# Nanobody variants against the HTH CENPB-type domain of human Tigger transposable element-derived protein 2

A helical surface that mixes aromatic and aliphatic side chains with charges and amides poses a chemical problem: a binder must cover the nonpolar groups without stranding the polar ones away from water. The target here, the HTH CENPB-type domain of human Tigger transposable element-derived protein 2, presented such a site.

Target sequence: KRKSMKSSTYEELDRVMIEWFNQQKTDGIPVSGTICAKQAKFFFDALGMEGDFNASSGWLTRFKQRHGIPKAA

Starting nanobody: EVQLVESGGGLVQPGGSLTLSCAASGFSSIPNRLAWYRQAPGKKRELVAGVSIDGGTSYMDSVKGRFTISRDNAKNSVYLQMNSLRAEDTAVYYCAAIIYSLDFKMYWGQGTLVTVSS

The predicted pose of the binder on its target:
């Protein structure tokens, strides 16, 4: 039986990413799109998620849209 | 020094229950997220459940409805209530703590063995 990693695993990545982002905001630390992409890859790996996490524009763009994050530089 | 200590593992029959506990010490702040992972022999480590500092939870699909994660921020502890256990739940269970700094850190316990067998 294979684990159902895609749905629950991406939900965990999304939760960890938005919680982390909001923590930086609360701490007054600016977070660029580049930092977000690097952090998403790091959480992906740290959470033990399988597969190739492509930090290219697709997932990150949708993450920003889902959470109302501006397109600032 | 940061330390995560799991307890509560053991041998249990299918359909049985166990409660895992993990006590965190040595942290300068309460971990932003506490989680349980598991690794069965010959398998990759997988996330079981996680809980954030303000109570938000997540679960892998195969344990939803059977497992409940909780944390006690005053004791800096995390618990996993495991009900309706199956042979497939047999694994070493690891406690993990995540700090949401810009250069975040993740810490692991030594693991506690859960064996589900007749």
């Amino acid at each position: 039986k294979r684990k159902s990693m895609k749905s629950s695993t991406y939900e965990e990545l999304d939760r960890v990413m938005i919680e982390w982002f909001n923590q930086q905001k609360t701490d007054g630390i600016p977070v660029s799109g580049t930092i977000c992409a690097k952090q998403a890859k790091f959480f992906f790996d740290a959470l033990g998620m399988e597969g190739d996490f492509n930090a290219s524009s697709g997932w990150l763009t949708r993450f920003k849209q889902r959470h109302g994050i501006p397109k600032a530089a | 020094e940061v330390q995560l200590v799991e307890s509560g593992g053991g041998l249990v029959q299918p359909g049985g229950s166990l409660t895992l506990s993990c006590a965190a010490s040595g942290f300068s702040s309460i971990p932003n997220r506490l989680a349980w992972y598991r690794q069965a022999p010959g398998k990759k480590r997988e996330l079981v459940a996680g809980v954030s500092i303000d109570g938000g939870t997540s679960y892998m699909d195969s344990v939803k409805g059977r497992f409940t994660i909780s944390r006690d921020n005053a004791k800096n502890s995390v618990y996993l209530q495991m009900n309706s256990l199956r042979a497939e739940d047999t694994a070493v269970y690891y406690c993990a703590a995540i700090i949401y700094s810009l250069d975040f850190k993740m810490y692991w316990g030594q693991g506690t063995l859960v064996t589900v067998s007749s």

All structures and binding outcomes were computational predictions, and none was measured. Numbering is sequential along each chain and follows no antibody scheme.

## 1. S52Y and F104S

In the starting binder, Ser52 in CDR2 hydrogen-bonded to target Glu19, and Phe104 in CDR3 lay against target Phe42, Phe43 and Ala46. The double variant was predicted to bind far more tightly and became the running best.

In a shifted pose, Tyr52 hydrogen-bonded to target Glu12 and covered Val16, while Ser104 hydrogen-bonded to target Gln39 and still touched Phe42. Binder Ile98 gained contact with target Phe42 and Phe43. The new seating may have matched the helices better, but neither mutation could be credited alone.

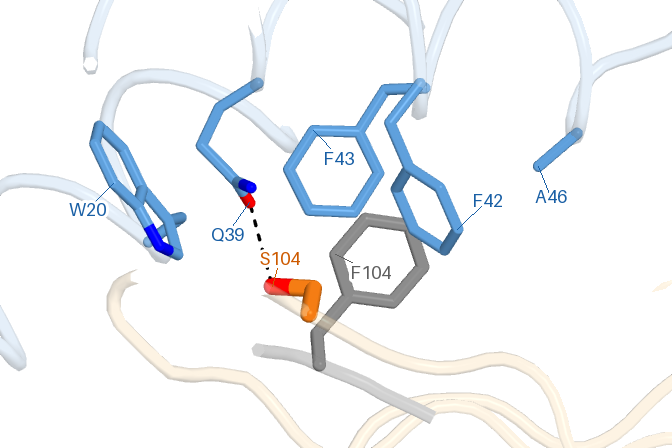
F104S, with the old side chain in gray, the new one in orange, and target residues including Gln39, Phe42 and Phe43 in blue. In every panel, a dashed line is a polar contact in that particular model; the text follows the consensus of the predictions, so the two can differ.

## 2. L102P

Binder Leu102 in CDR3 touched target Ile29 and Ile35 and made a backbone hydrogen bond to Gln39. Predicted binding was slightly tighter with proline, which was carried forward. Pro102 retained the Ile29 contact and the hydrogen bond. With no contact added, the small gain may have come from a stiffer loop.

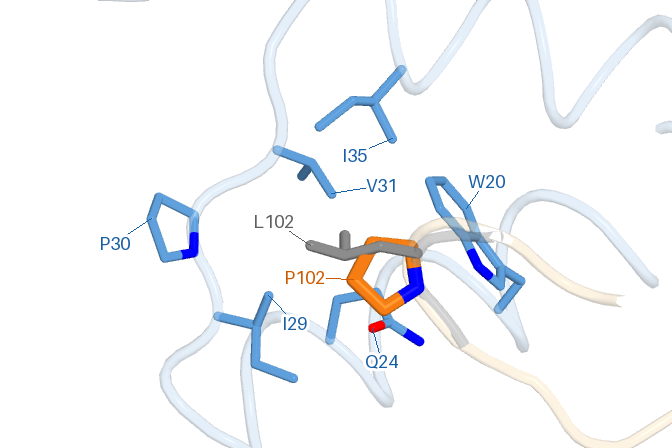
L102P beside target Trp20, Ile29 and Ile35.

## 3. L34M, G56D and Y100F

Binder Leu34 in CDR1 and Gly56 in CDR2 had no persistent partners. Tyr100 in CDR3 rested on target Val16, Glu19, Trp20, Gln23 and Phe43, hydrogen-bonding to Glu19 and, through the backbone, Gln23. Predicted binding was essentially unchanged, and the running best stood.

Phe100 kept the packing without those hydrogen bonds, Asp56 formed a salt bridge with target Arg15, and Met34 stayed out of contact. Gains and losses may have cancelled.

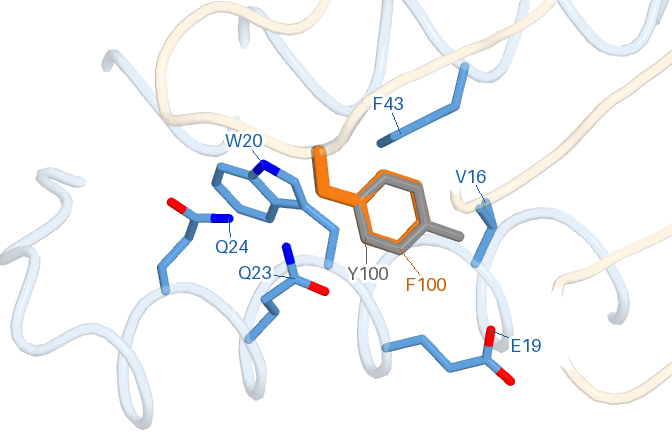
Y100F among target Val16, Glu19, Trp20, Gln23 and Phe43.

## 4. S101L and P102W

In CDR3, Ser101 made a backbone hydrogen bond to target Trp20, while Pro102 contacted target Ile29 and Gln39. This variant was predicted to bind far more weakly and was dropped. No reliable pose emerged. Two larger side chains may have crowded the loop, although their effects were not separated.

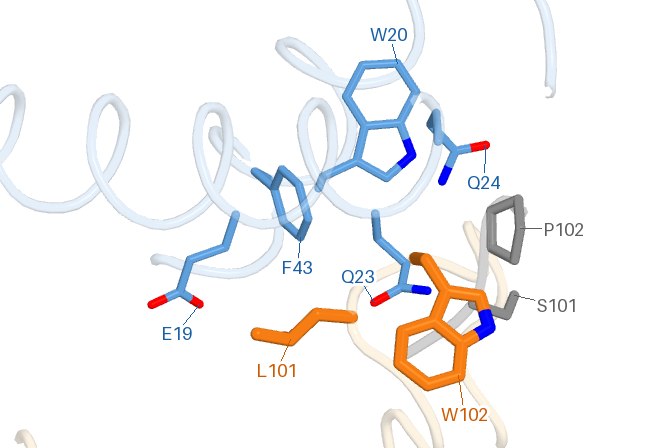
S101L and P102W near target Trp20, Gln23 and Gln24, with the old binder laid onto the new pose.

## 5. R33Y, G56D and Y100F

Binder Arg33 in CDR1 formed a salt bridge with target Glu12, Gly56 lacked a partner, and Tyr100 occupied the patch around target Trp20. The variant was predicted to bind more tightly, and all three mutations entered the running best.

Tyr33 only grazed target Leu47, Asp56 paired with target Arg15, and Phe100 preserved the aromatic packing. Variant 3 had shared the last two mutations without benefit, which pointed to R33Y, though that variant also carried L34M. Tyr33's scant contact did not explain the gain.

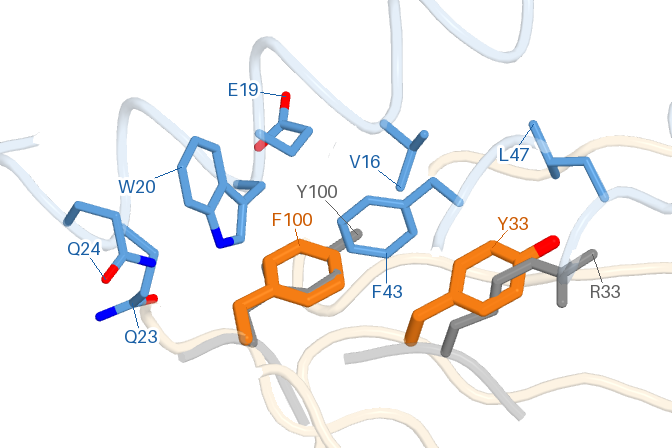
Y100F and R33Y with target Val16, Trp20, Phe43 and Leu47.

## 6. S28T, Y52F and D54G

Binder Ser28 in CDR1 made no lasting contact, and Tyr52 lay across target Arg15, Val16 and Glu19. Asp54 in CDR2 formed a salt bridge with target Arg15 but sat near Glu19. Computed binding stayed about the same, so the mutations were not kept.

Phe52 covered the same residues, suggesting that the hydroxyl was dispensable. Neither Thr28 nor Gly54 engaged the target, and removing Asp54 probably relieved a repulsion while sacrificing an attraction.

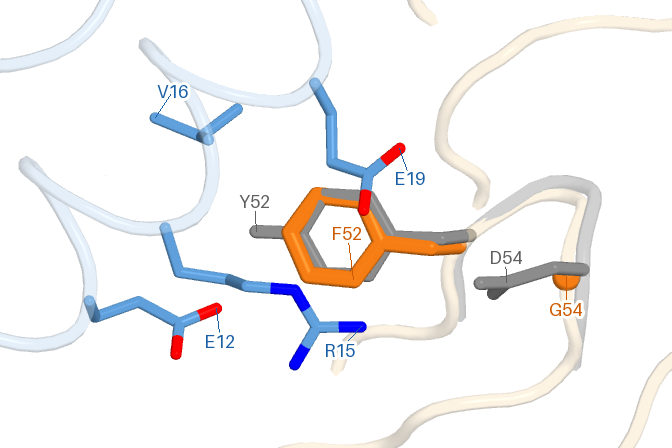
Y52F and D54G opposite target Arg15, Val16 and Glu19.

## 7. Y52L and D56S

Binder Tyr52 covered target Arg15, Val16 and Glu19, and Asp56 was paired with that arginine. Replacing both gave weaker predicted binding, and the running best was retained. Leu52 reached the same residues, whereas Ser56 touched target Met5 instead of Arg15, and CDR3 lost some packing. The missing salt bridge was a plausible cause, although this variant alone could not establish it.

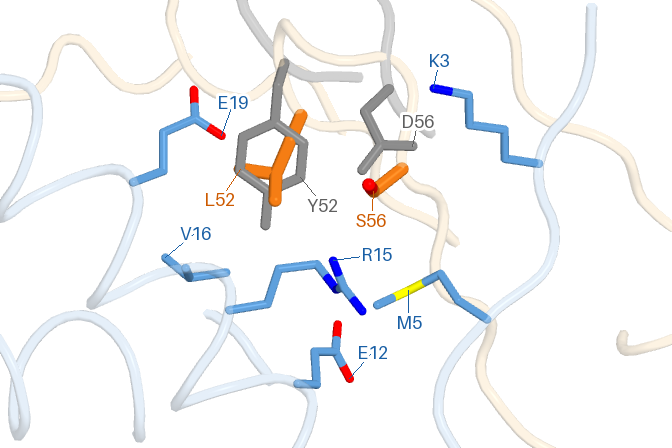
Y52L and D56S with target Met5, Arg15, Val16 and Glu19.

## 8. S101Y

This mutation changed only binder Ser101, which had a backbone hydrogen bond to target Trp20. Predicted binding was far weaker, and the variant was discarded. The complex could not be modelled with confidence. A likely explanation was that the loop ran too close to the target here to admit an aromatic ring.

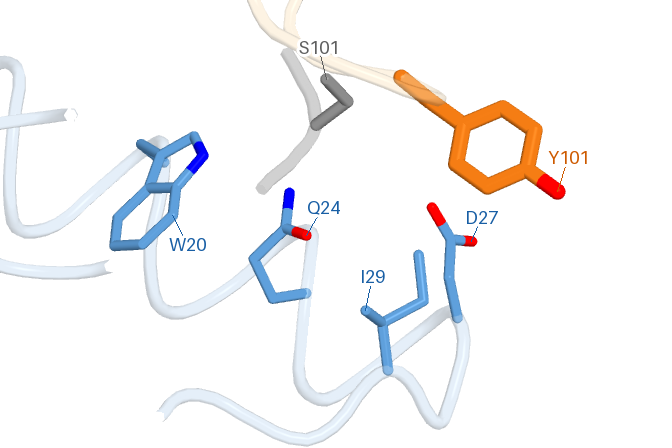
S101Y near target Trp20, Gln24, Asp27 and Ile29.

## 9. Y52K, S101I and S104V

Binder Tyr52 lay on the helix bearing target Arg15, Ser101 bonded to target Trp20, and Ser104 hydrogen-bonded to target Gln39 while touching Phe42. The variant was predicted to bind far more weakly and was set aside.

Its pose was too uncertain to assign contacts. Bulk at position 101 could have sufficed, as in variant 8, but a lysine near target Arg15 or loss of the Ser104 hydroxyl may have contributed.

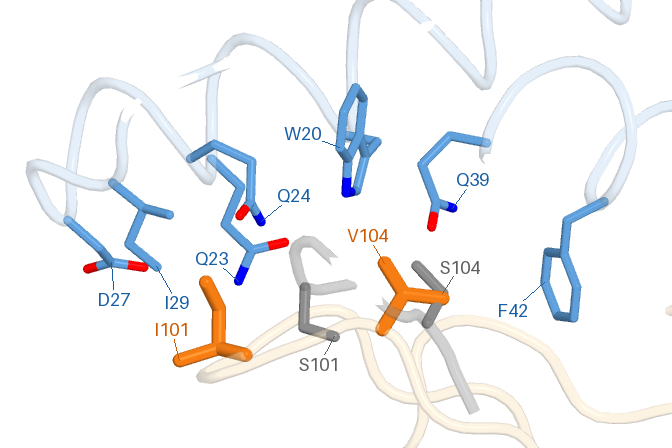
S104V and S101I with target Trp20, Gln24, Gln39 and Phe42.

## 10. Y52S and P102S

Binder Tyr52 spanned target Arg15, Val16 and Glu19, while Pro102 met target Ile29, Ile35 and Gln39. With serine at both positions, predicted binding was far weaker, and neither was kept.

Ser52 made only a hydrogen bond to target Glu19, and binder Asp56 lost its salt bridge and approached that glutamate. Ser102 gained a backbone hydrogen bond to target Gln24 but left Ile29. The added hydrogen bonds apparently could not offset reduced packing, poorer charge pairing and a more flexible loop.

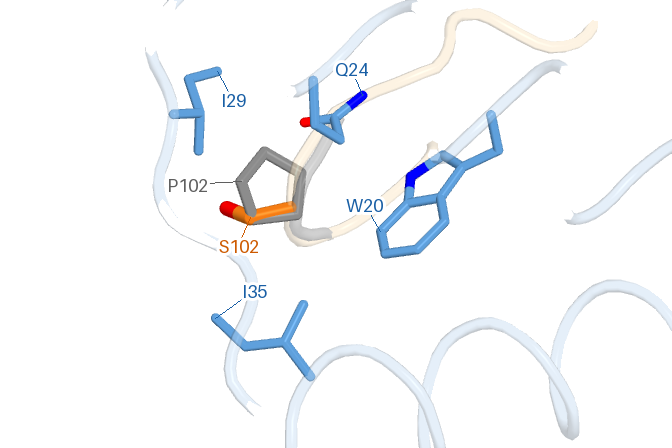
P102S beside target Gln24, Ile29 and Ile35.

## 11. S101G

Glycine replaced binder Ser101, the backbone hydrogen-bond partner of target Trp20. The variant was predicted to bind about as tightly as the running best, which stayed in place. Gly101 preserved the bond, suggesting that this position depended on its backbone and on being small, with little need for a hydroxyl.

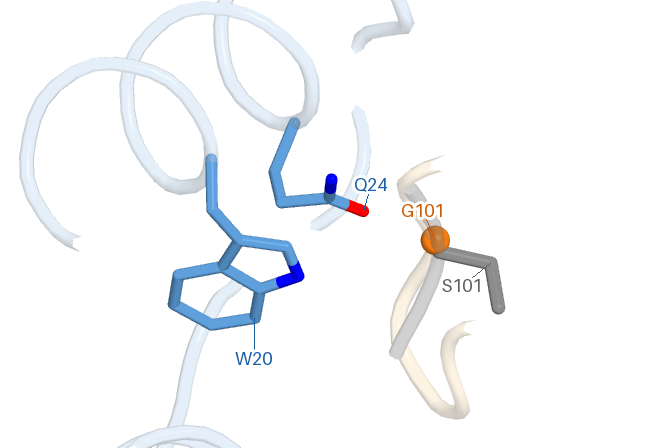
S101G next to target Trp20 and Gln24.

## 12. Y52S and D56G

Binder Tyr52 and Asp56, which both contacted target Arg15, reverted to their starting identities. The variant was predicted to bind more weakly and was not adopted. Ser52 hydrogen-bonded to target Glu19, and Gly56 had no partner. Binder Tyr33 picked up target Glu12 and Val16, apparently too little to replace the lost packing and salt bridge.

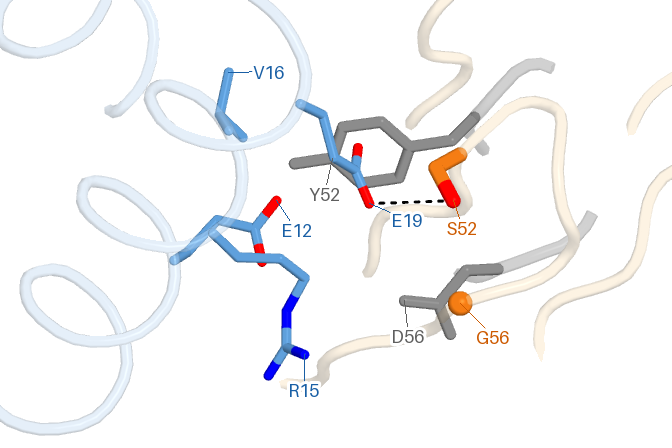
Y52S and D56G facing target Glu12, Arg15, Val16 and Glu19.

## 13. Y52L

Here leucine alone replaced binder Tyr52 over target Arg15, Val16 and Glu19. Predicted binding hardly moved, and tyrosine was retained. Leu52 touched only Glu19, while binder Tyr33 reached target Glu12 and Val16, perhaps compensating. By comparison, the loss in variant 7 was attributable to D56S, at least alongside Leu52.

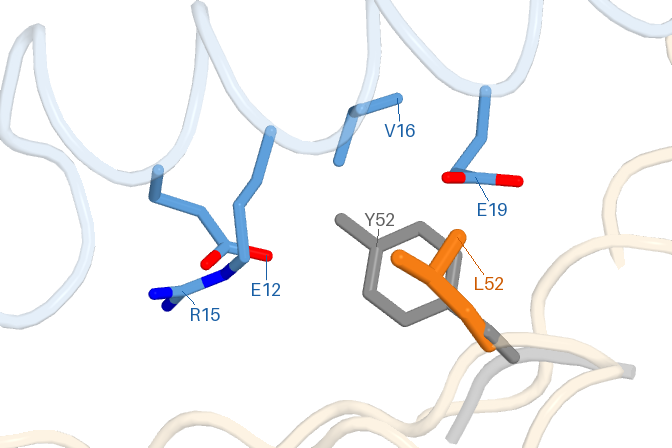
Y52L with target Glu12, Arg15, Val16 and Glu19.

## 14. S101Y and D103N

In CDR3, Ser101 held its backbone bond to target Trp20, and Asp103 merely brushed target Gln39. Far weaker binding was predicted, and the pair was rejected. No dependable pose was found. Because S101Y alone had behaved similarly, tyrosine was probably responsible, and D103N offered no evident rescue.

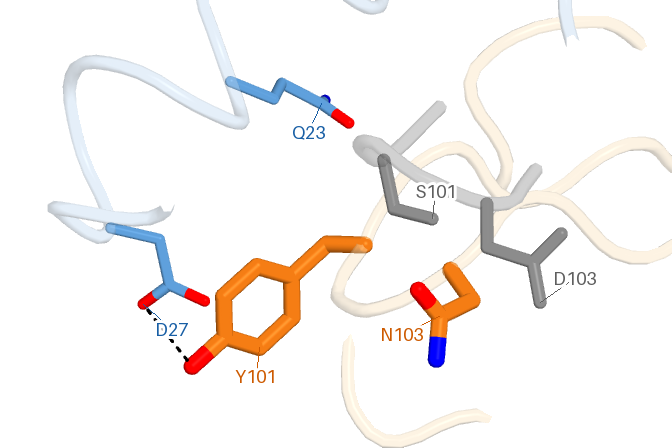
S101Y and D103N near target Gln23 and Asp27, with the old binder superimposed on the new pose.

## 15. Y52L and P102F

Binder Tyr52 rested on target Arg15, Val16 and Glu19, and Pro102 nestled against target Ile29 and Ile35. This variant was predicted to bind more weakly, leaving the running best unchanged.

Phe102 made backbone hydrogen bonds to target Gln24 and Gln39 but met neither isoleucine, and binder Asp56 lost its salt bridge. Since Y52L alone had been neutral, P102F was the likelier cause, perhaps through altered loop shape.

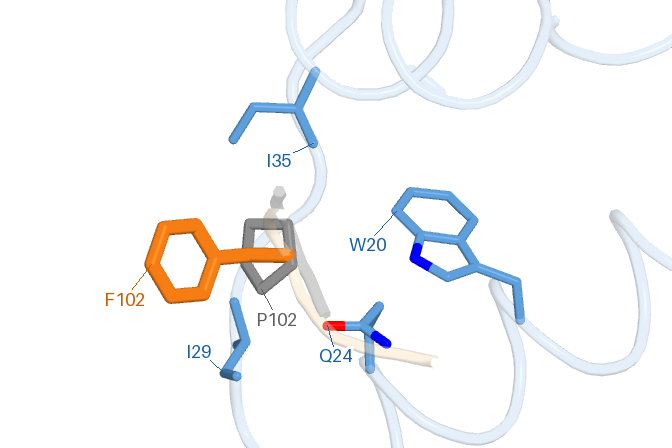
P102F among target Trp20, Gln24, Ile29 and Ile35.

## 16. S104R

Binder Ser104 made side-chain and backbone hydrogen bonds to target Gln39 and lay against Phe42. With arginine, the binder was predicted to bind far more weakly, so serine stayed. There was no trustworthy pose to interpret. Phenylalanine had been accommodated in the starting pose, so the difficulty may have been a long, charged group beside nonpolar residues in the shifted one.

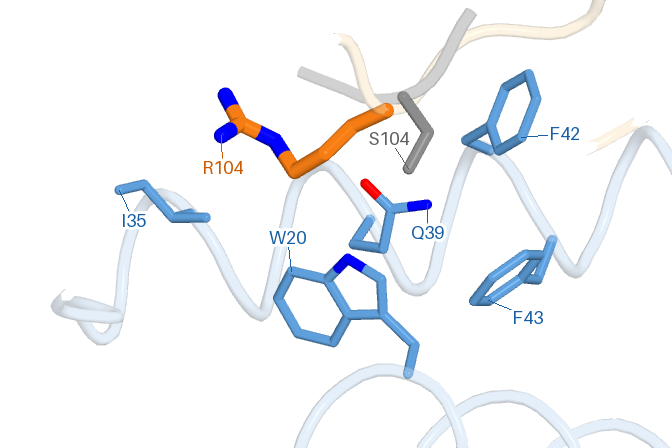
S104R near target Ile35, Gln39, Phe42 and Phe43.

## What the predictions favored

Variant 5 was the best overall, carrying R33Y, S52Y, G56D, Y100F, L102P and F104S. It was predicted to bind far more tightly than the start, with moderate confidence in the modelled interface.

Final nanobody: EVQLVESGGGLVQPGGSLTLSCAASGFSSIPNYLAWYRQAPGKKRELVAGVYIDGDTSYMDSVKGRFTISRDNAKNSVYLQMNSLRAEDTAVYYCAAIIFSPDSKMYWGQGTLVTVSS

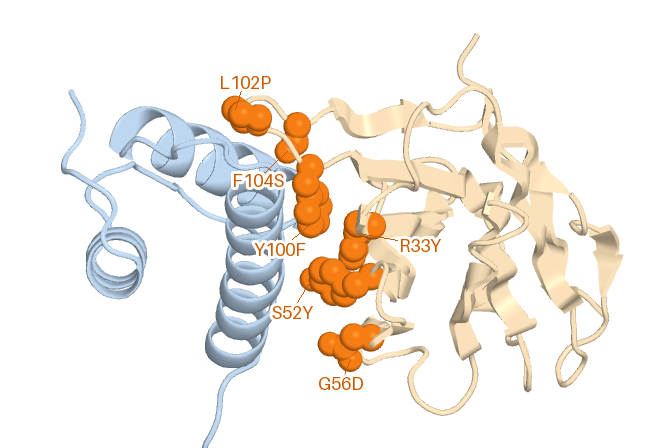
The final complex, with the target in pale blue, the binder in pale orange, and side chains that differ from the start as orange spheres.

CDR3 carried much of the interface. The predictions favored an aromatic ring at binder position 100 against target Trp20 and Phe43, although only tyrosine and phenylalanine were examined. They also favored serine or glycine at 101, proline at 102 beside target Ile29 and Ile35, and serine at 104 to bond with target Gln39. Binder Ile98 and Met106, never varied, covered target Phe42.

In CDR2, the predictions favored a sizeable, largely nonpolar residue at 52 (tyrosine, phenylalanine or leucine) and aspartate at 56 facing target Arg15. Support for tyrosine at 33 in CDR1 was indirect. The clearest features to avoid were bulk at 101 and arginine at 104. Combined mutations also argued against large aromatics at 102, serine at 52 and removal of the negative charge at 56.